The target was a bacterial protein N-acetyltransferase of the RimJ/RimL family.

Target sequence: MRIRNFVPSDAEYIIGWLSDEREFRLWCADRYDHFPIIADDIIERYFEDSKGGRFLPFTAEDENGSVIGHFILRYPSDDKAVLRLGFVILDKSARGKGFGCEMVGLAKKYASEVLNARKLTLGVFENNTSAYKCYLSAGFVPSGEYDSFQVFGENWKSIEMEVTF

Starting nanobody: EVQLVESGGGLVQPGRSLTLSCAASGFTIRGSYMGWYRQAPGKQRELVAAISNLRIKYADSVKGRFTISRDNAKNSIYLQMNSLRPEDTALYYCARIEDFRHSEPVDYWGQGTQVTVSS

All structures and binding outcomes here were computed, and none was checked by experiment.

The first mutant, with asparagine in place of Gly31 in CDR1 and proline in place of Asn53 in CDR2 (numbered sequentially), outperformed the start in silico. Position 31 traded a backbone hydrogen bond to target Arg45 for packing against target Tyr32. Proline gave up a hydrogen bond to the target's Asp30 backbone but lay along the whole Asp30 to Asp33 stretch. A closer fit to that loop probably helped, though neither substitution could be credited alone. This became the current lead.

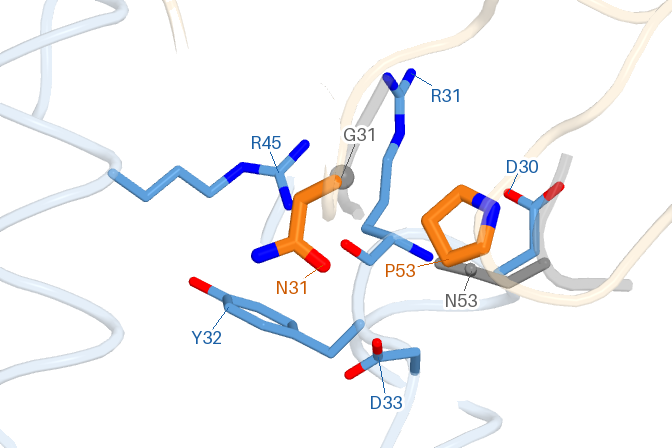
Asparagine in place of Gly31 and proline in place of Asn53, with old side chains gray, new ones orange, and target Asp30 to Asp33 and Arg45 blue. In every panel, a dashed line is a polar contact in that particular model; the discussion ignores those that don't recur across predictions.

Valine in place of Pro105 in CDR3 reduced predicted binding. Both residues rested against target Ser77, so the contacts offered no explanation. Proline's ring may have helped hold the loop in shape.

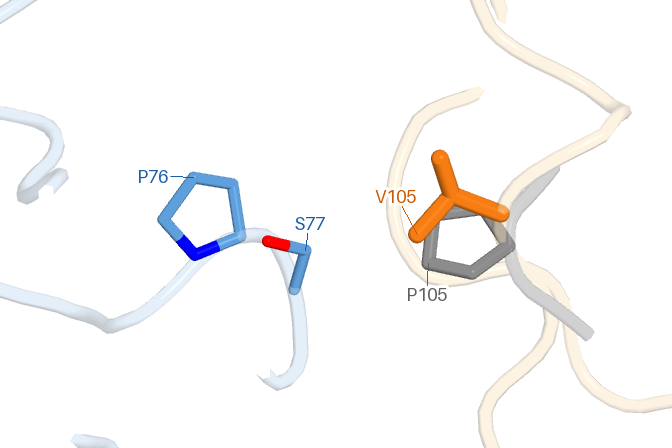
Valine in place of Pro105, beside target Pro76 and Ser77.

Glutamate in place of Asn31, together with tyrosine in place of Ser52 in CDR2, brought a large predicted loss. The nanobody could no longer be placed reliably. Asn31 had touched target Tyr32, and Ser52 had hydrogen-bonded to target Asp30. Added negative charge or added bulk beside this acidic loop could have been responsible.

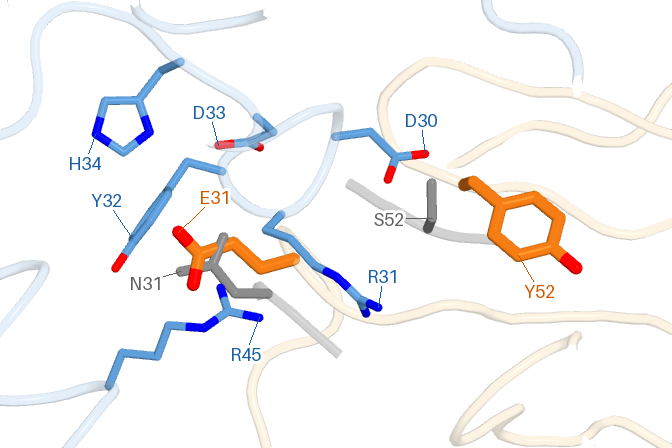
Glutamate in place of Asn31 and tyrosine in place of Ser52, near target Asp30 to His34.

With histidine in place of Arg101 in CDR3, the mutant underperformed in silico. Histidine stayed against target Asp147 and hydrogen-bonded to the backbone of target Tyr146, but arginine's salt bridges to target Glu145 and Glu160 disappeared. This acidic patch seemed to prefer a long, positive side chain.

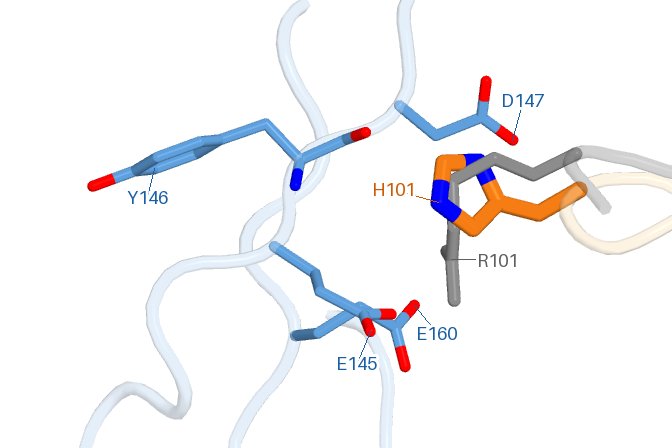
Histidine in place of Arg101, with target Glu145, Tyr146, Asp147 and Glu160.

Asparagine in place of Phe27 in CDR1 left predicted binding essentially unchanged. Either residue only grazed target Glu48, consistent with a peripheral position, and the current lead was kept.

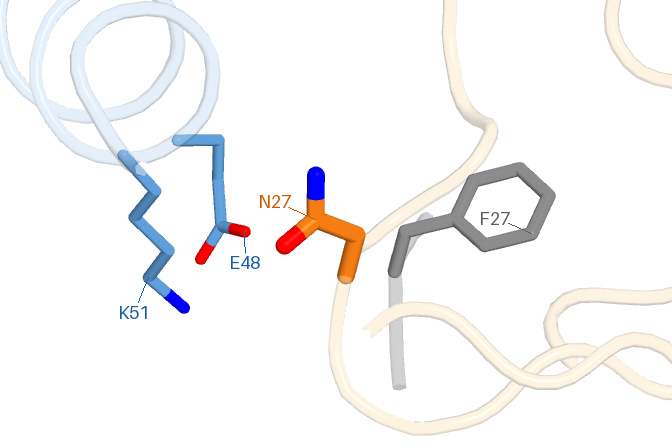
Asparagine in place of Phe27, near target Glu48 and Lys51.

Combining histidine in place of Tyr33 in CDR1 with tyrosine in place of Arg101 sharply reduced predicted binding, and no dependable bound arrangement emerged. Tyr33 had hydrogen-bonded to and packed against target Asp30 and Arg31, while Arg101 had paired with the target's glutamates. Disturbing both regions was probably too much, but their shares could not be separated.

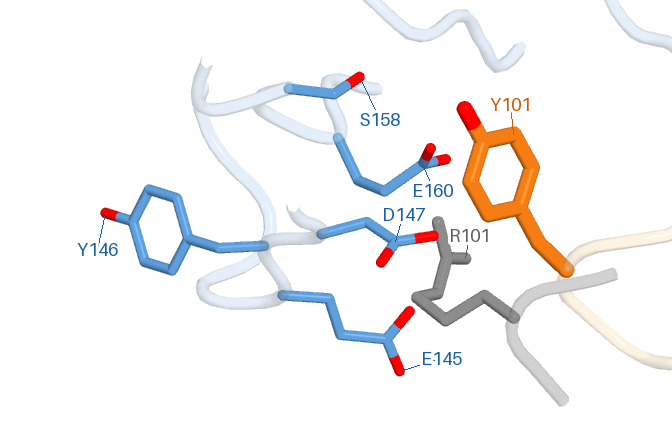
Tyrosine in place of Arg101, with target Glu145, Asp147 and Glu160.

Phenylalanine in place of Ile29 in CDR1 gave a predicted gain and was carried forward. Neither residue made lasting contact with the target, so the effect was presumably indirect, perhaps through better packing beneath CDR1. Elsewhere, binder Asn31 gained a hydrogen bond to the backbone of target Asp33, and binder Leu54 engaged target Phe149 and Gln150, although binder Pro53 lost some packing.

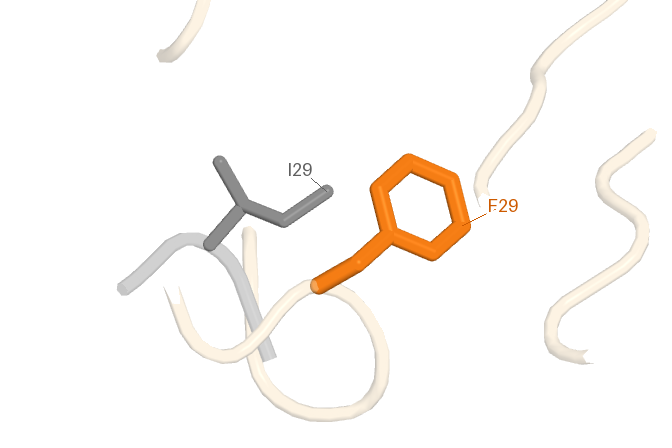
Phenylalanine in place of Ile29, with no target residue close enough to draw.

A mutant carrying tyrosine in place of Arg55 in CDR2 underperformed the current lead in silico. Arginine had formed salt bridges with target Asp30 and Asp147. The nanobody shifted, and tyrosine lay against target Asp30, Phe149 and Gln150, hydrogen-bonding to the Gln150 backbone. That apparently did not repay the lost charge pairs and binder Leu54's lost hold on the same strand.

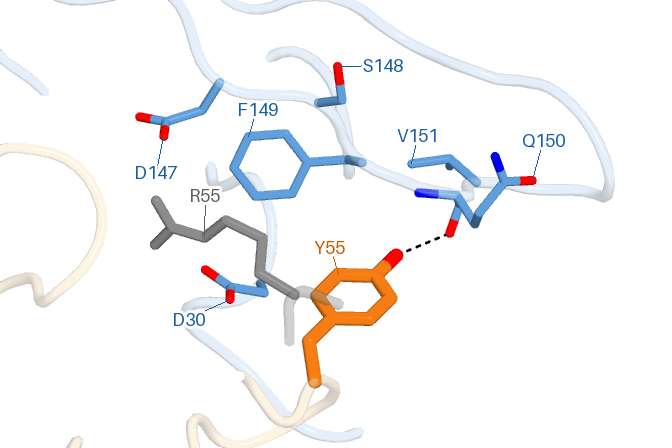
Tyrosine in place of Arg55, with target Asp30 and Asp147 to Val151.

Putting glycine back in place of Asn31 produced a predicted loss. Asparagine had packed against target Tyr32 and bonded to the backbone of target Asp33, whereas glycine only skimmed the surface. This single reversal showed that Asn31 contributed in its own right.

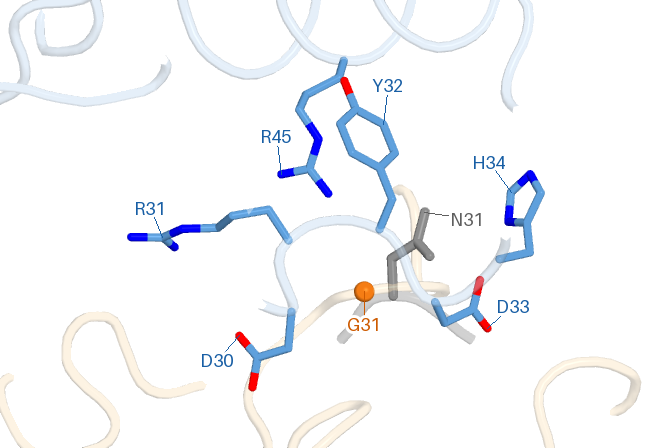
Glycine in place of Asn31, beside target Asp30 to His34 and Arg45.

Leucine in place of Pro53 lowered predicted binding. It kept proline's contact with target Asp33 but not with Asp30, and binder Asn31 lost its grip on that loop. Hydrophobicity alone seemed insufficient here, with proline's compact, rigid ring the better fit.

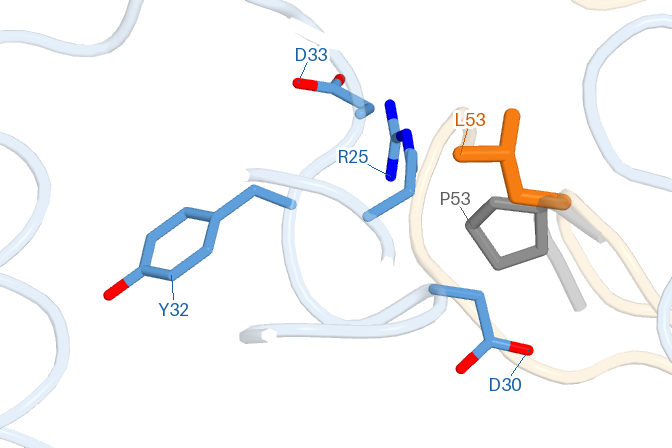
Leucine in place of Pro53, with target Arg25, Asp30, Tyr32 and Asp33.

With asparagine in place of Arg55, predicted binding improved, and this mutant became the current lead. Salt bridges to target Asp30 and Asp147 gave way to hydrogen bonds with target Asp30 and the Gln150 backbone, plus packing against Gln150. The nanobody repositioned, returning its Pro53 to target Arg31 and Tyr32 and giving its Glu98 a backbone hydrogen bond to Arg31. Tyrosine had also reached target Gln150, so the advantage may have lain in a small amide that could hydrogen-bond to loop and strand at once.

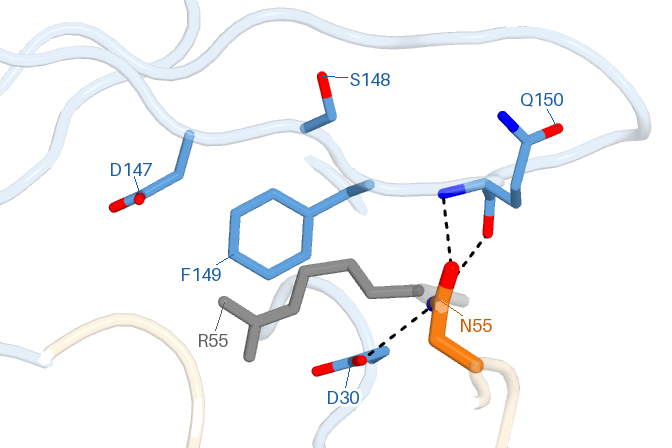
Asparagine in place of Arg55, with target Asp30 and Asp147 to Gln150.

Restoring asparagine in place of Pro53 caused a large predicted loss. The hydrogen bond to the target's Asp30 backbone returned, but packing against target Asp30 and Arg31 went, and binder Asn31, Asn55 and Glu98 all shed contacts. Proline appeared to seat the surrounding residues as well as itself.

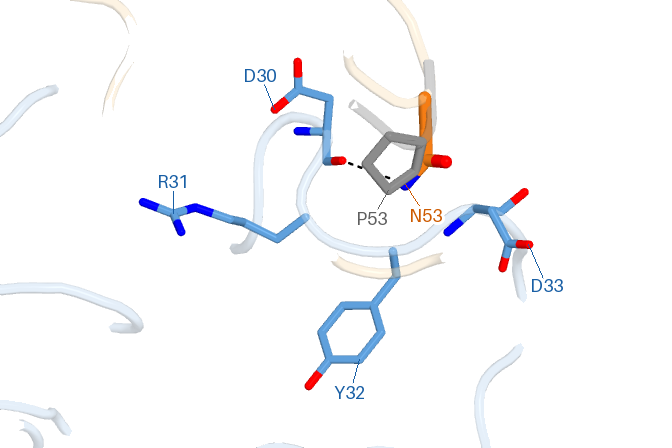
Asparagine in place of Pro53, against target Asp30 to Asp33.

Serine in place of His102 in CDR3 underperformed in silico. Histidine had hydrogen-bonded to target Asp147 and leaned on target Glu160. Serine, although polar, was probably too short to reach them and made no persistent contact. Binder Arg101 also lost a salt bridge that it had by then formed with target Asp30.

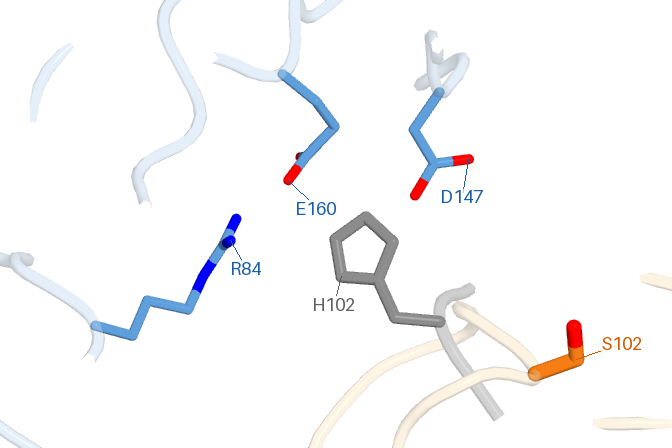
Serine in place of His102, near target Arg84, Asp147 and Glu160.

Arginine in place of Asn55, paired with valine in place of Pro105, made no appreciable difference to predicted binding. The nanobody shifted as arginine regained its salt bridges to target Asp30 and Asp147, while valine kept the contact with target Ser77. Each residue had been the poorer option in a single comparison, and the contacts did not explain why the pair broke even. The current lead stayed.

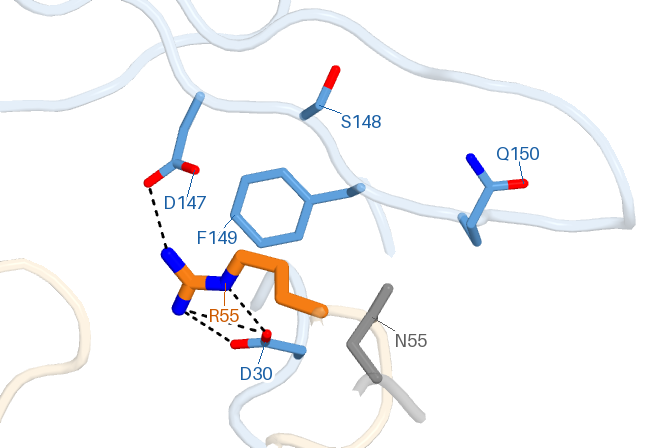
Arginine in place of Asn55, with target Asp30 and Asp147 to Gln150.

Alanine in place of Asn55 greatly reduced predicted binding. Its methyl group touched target Asp30 but could not replace the hydrogen bonds to Asp30 and Gln150, and binder Arg30 and Asn31 lost contacts too. Small size alone was evidently not enough, which pointed to the importance of a polar group.

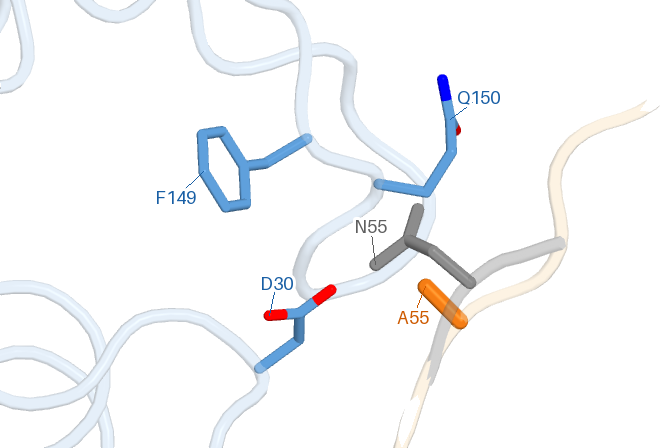
Alanine in place of Asn55, with target Asp30, Phe149 and Gln150.

For leucine in place of Glu98 in CDR3, the result was a predicted loss. Glutamate had formed salt bridges with target Arg31 and Arg74, whereas leucine made only glancing contact. Those charge pairs seemingly outweighed any repulsion between the glutamate and nearby target Asp49.

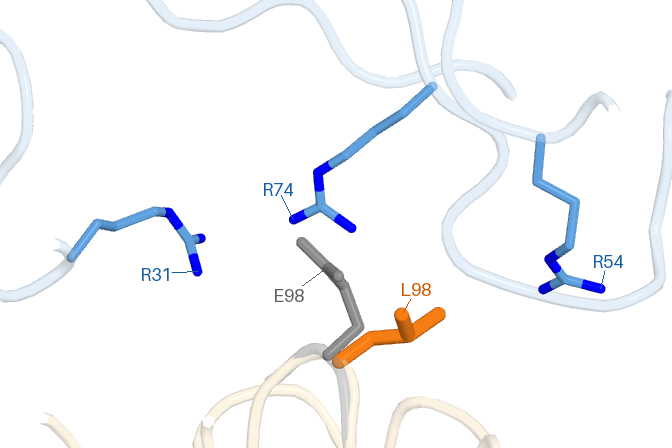
Leucine in place of Glu98, near target Arg31, Arg54 and Arg74.

The mutant with arginine in place of His102 underperformed by a wide margin in silico. Histidine's contacts with target Asp147 and Glu160 vanished, arginine merely brushed target Glu145, and binder Arg101 lost its hydrogen bond to the backbone of target Ser148. Taken with the serine result, this suggested that fit mattered more than positive charge, even among acidic residues.

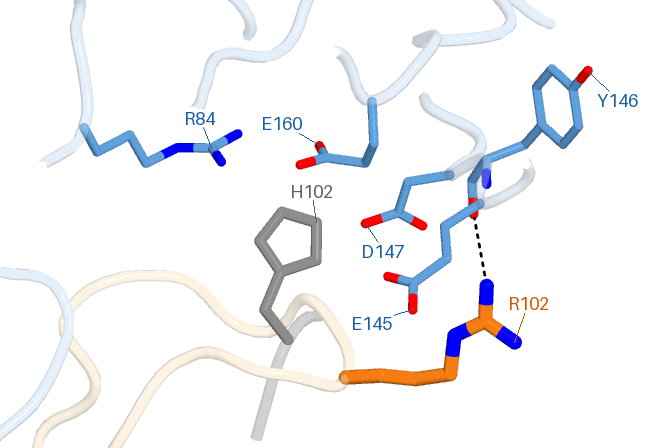
Arginine in place of His102, with target Arg84, Glu145, Asp147 and Glu160.

Asparagine in place of Pro53, combined with valine in place of Pro105, cut predicted binding steeply. Asparagine bonded to the target's Asp30 backbone, but its packing shrank to target Asp33 alone, and binder Glu98 lost its salt bridge to target Arg31. Valine touched target Pro76 as well as Ser77. The single substitutions suggested that position 53 caused most of the damage.

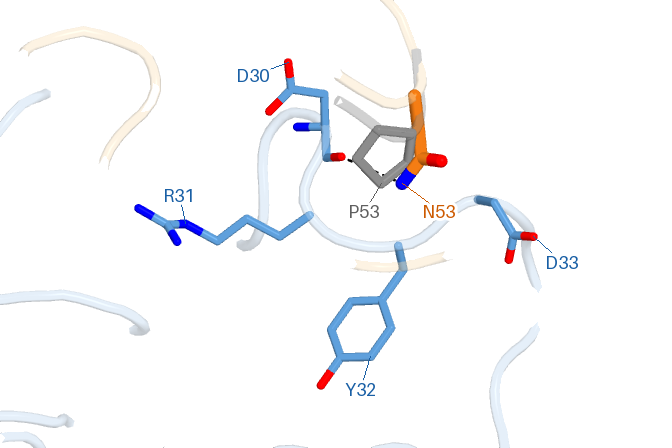
Asparagine in place of Pro53, beside target Asp30, Arg31, Tyr32 and Asp33.

The best design overall carried phenylalanine in place of Ile29, asparagine in place of Gly31, proline in place of Asn53 and asparagine in place of Arg55. It far outperformed the start in silico, with a confidently modelled interface.

Final sequence: EVQLVESGGGLVQPGRSLTLSCAASGFTFRNSYMGWYRQAPGKQRELVAAISPLNIKYADSVKGRFTISRDNAKNSIYLQMNSLRPEDTALYYCARIEDFRHSEPVDYWGQGTQVTVSS

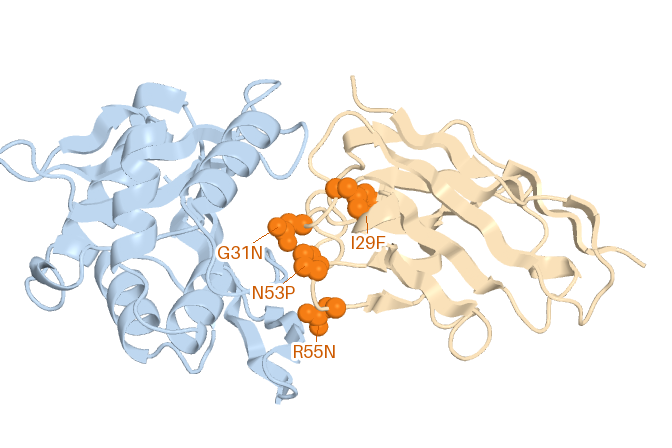
The whole final complex, with the target pale blue, the nanobody pale orange and side chains that differ from the start as orange spheres.

The predictions favored a binder that fitted closely around the target's Asp30 to Asp33 loop while reaching its Asp147 to Gln150 strand. On the binder, that meant a compact proline at 53, hydrogen-bonding asparagines at 31 and 55, and phenylalanine at 29 as probable indirect support. Binder Arg30, Tyr33, Ser52 and Leu54 also contacted the loop, though none was varied alone. In CDR3, the preferred residues were an acidic Glu98 facing target Arg31 and Arg74, a long, basic Arg101 among the target's carboxylates, His102 against target Asp147 and Glu160, and Pro105 beside target Ser77.

The predictions disfavored replacing the binder's Pro53, trimming away its polar side chains at 31, 55 or 102, and removing its charges at 98 or 101. Tyrosine at 55 and arginine at 102 were also choices to avoid, since extra bulk or an apparently complementary charge seemed no substitute for a side chain that fitted.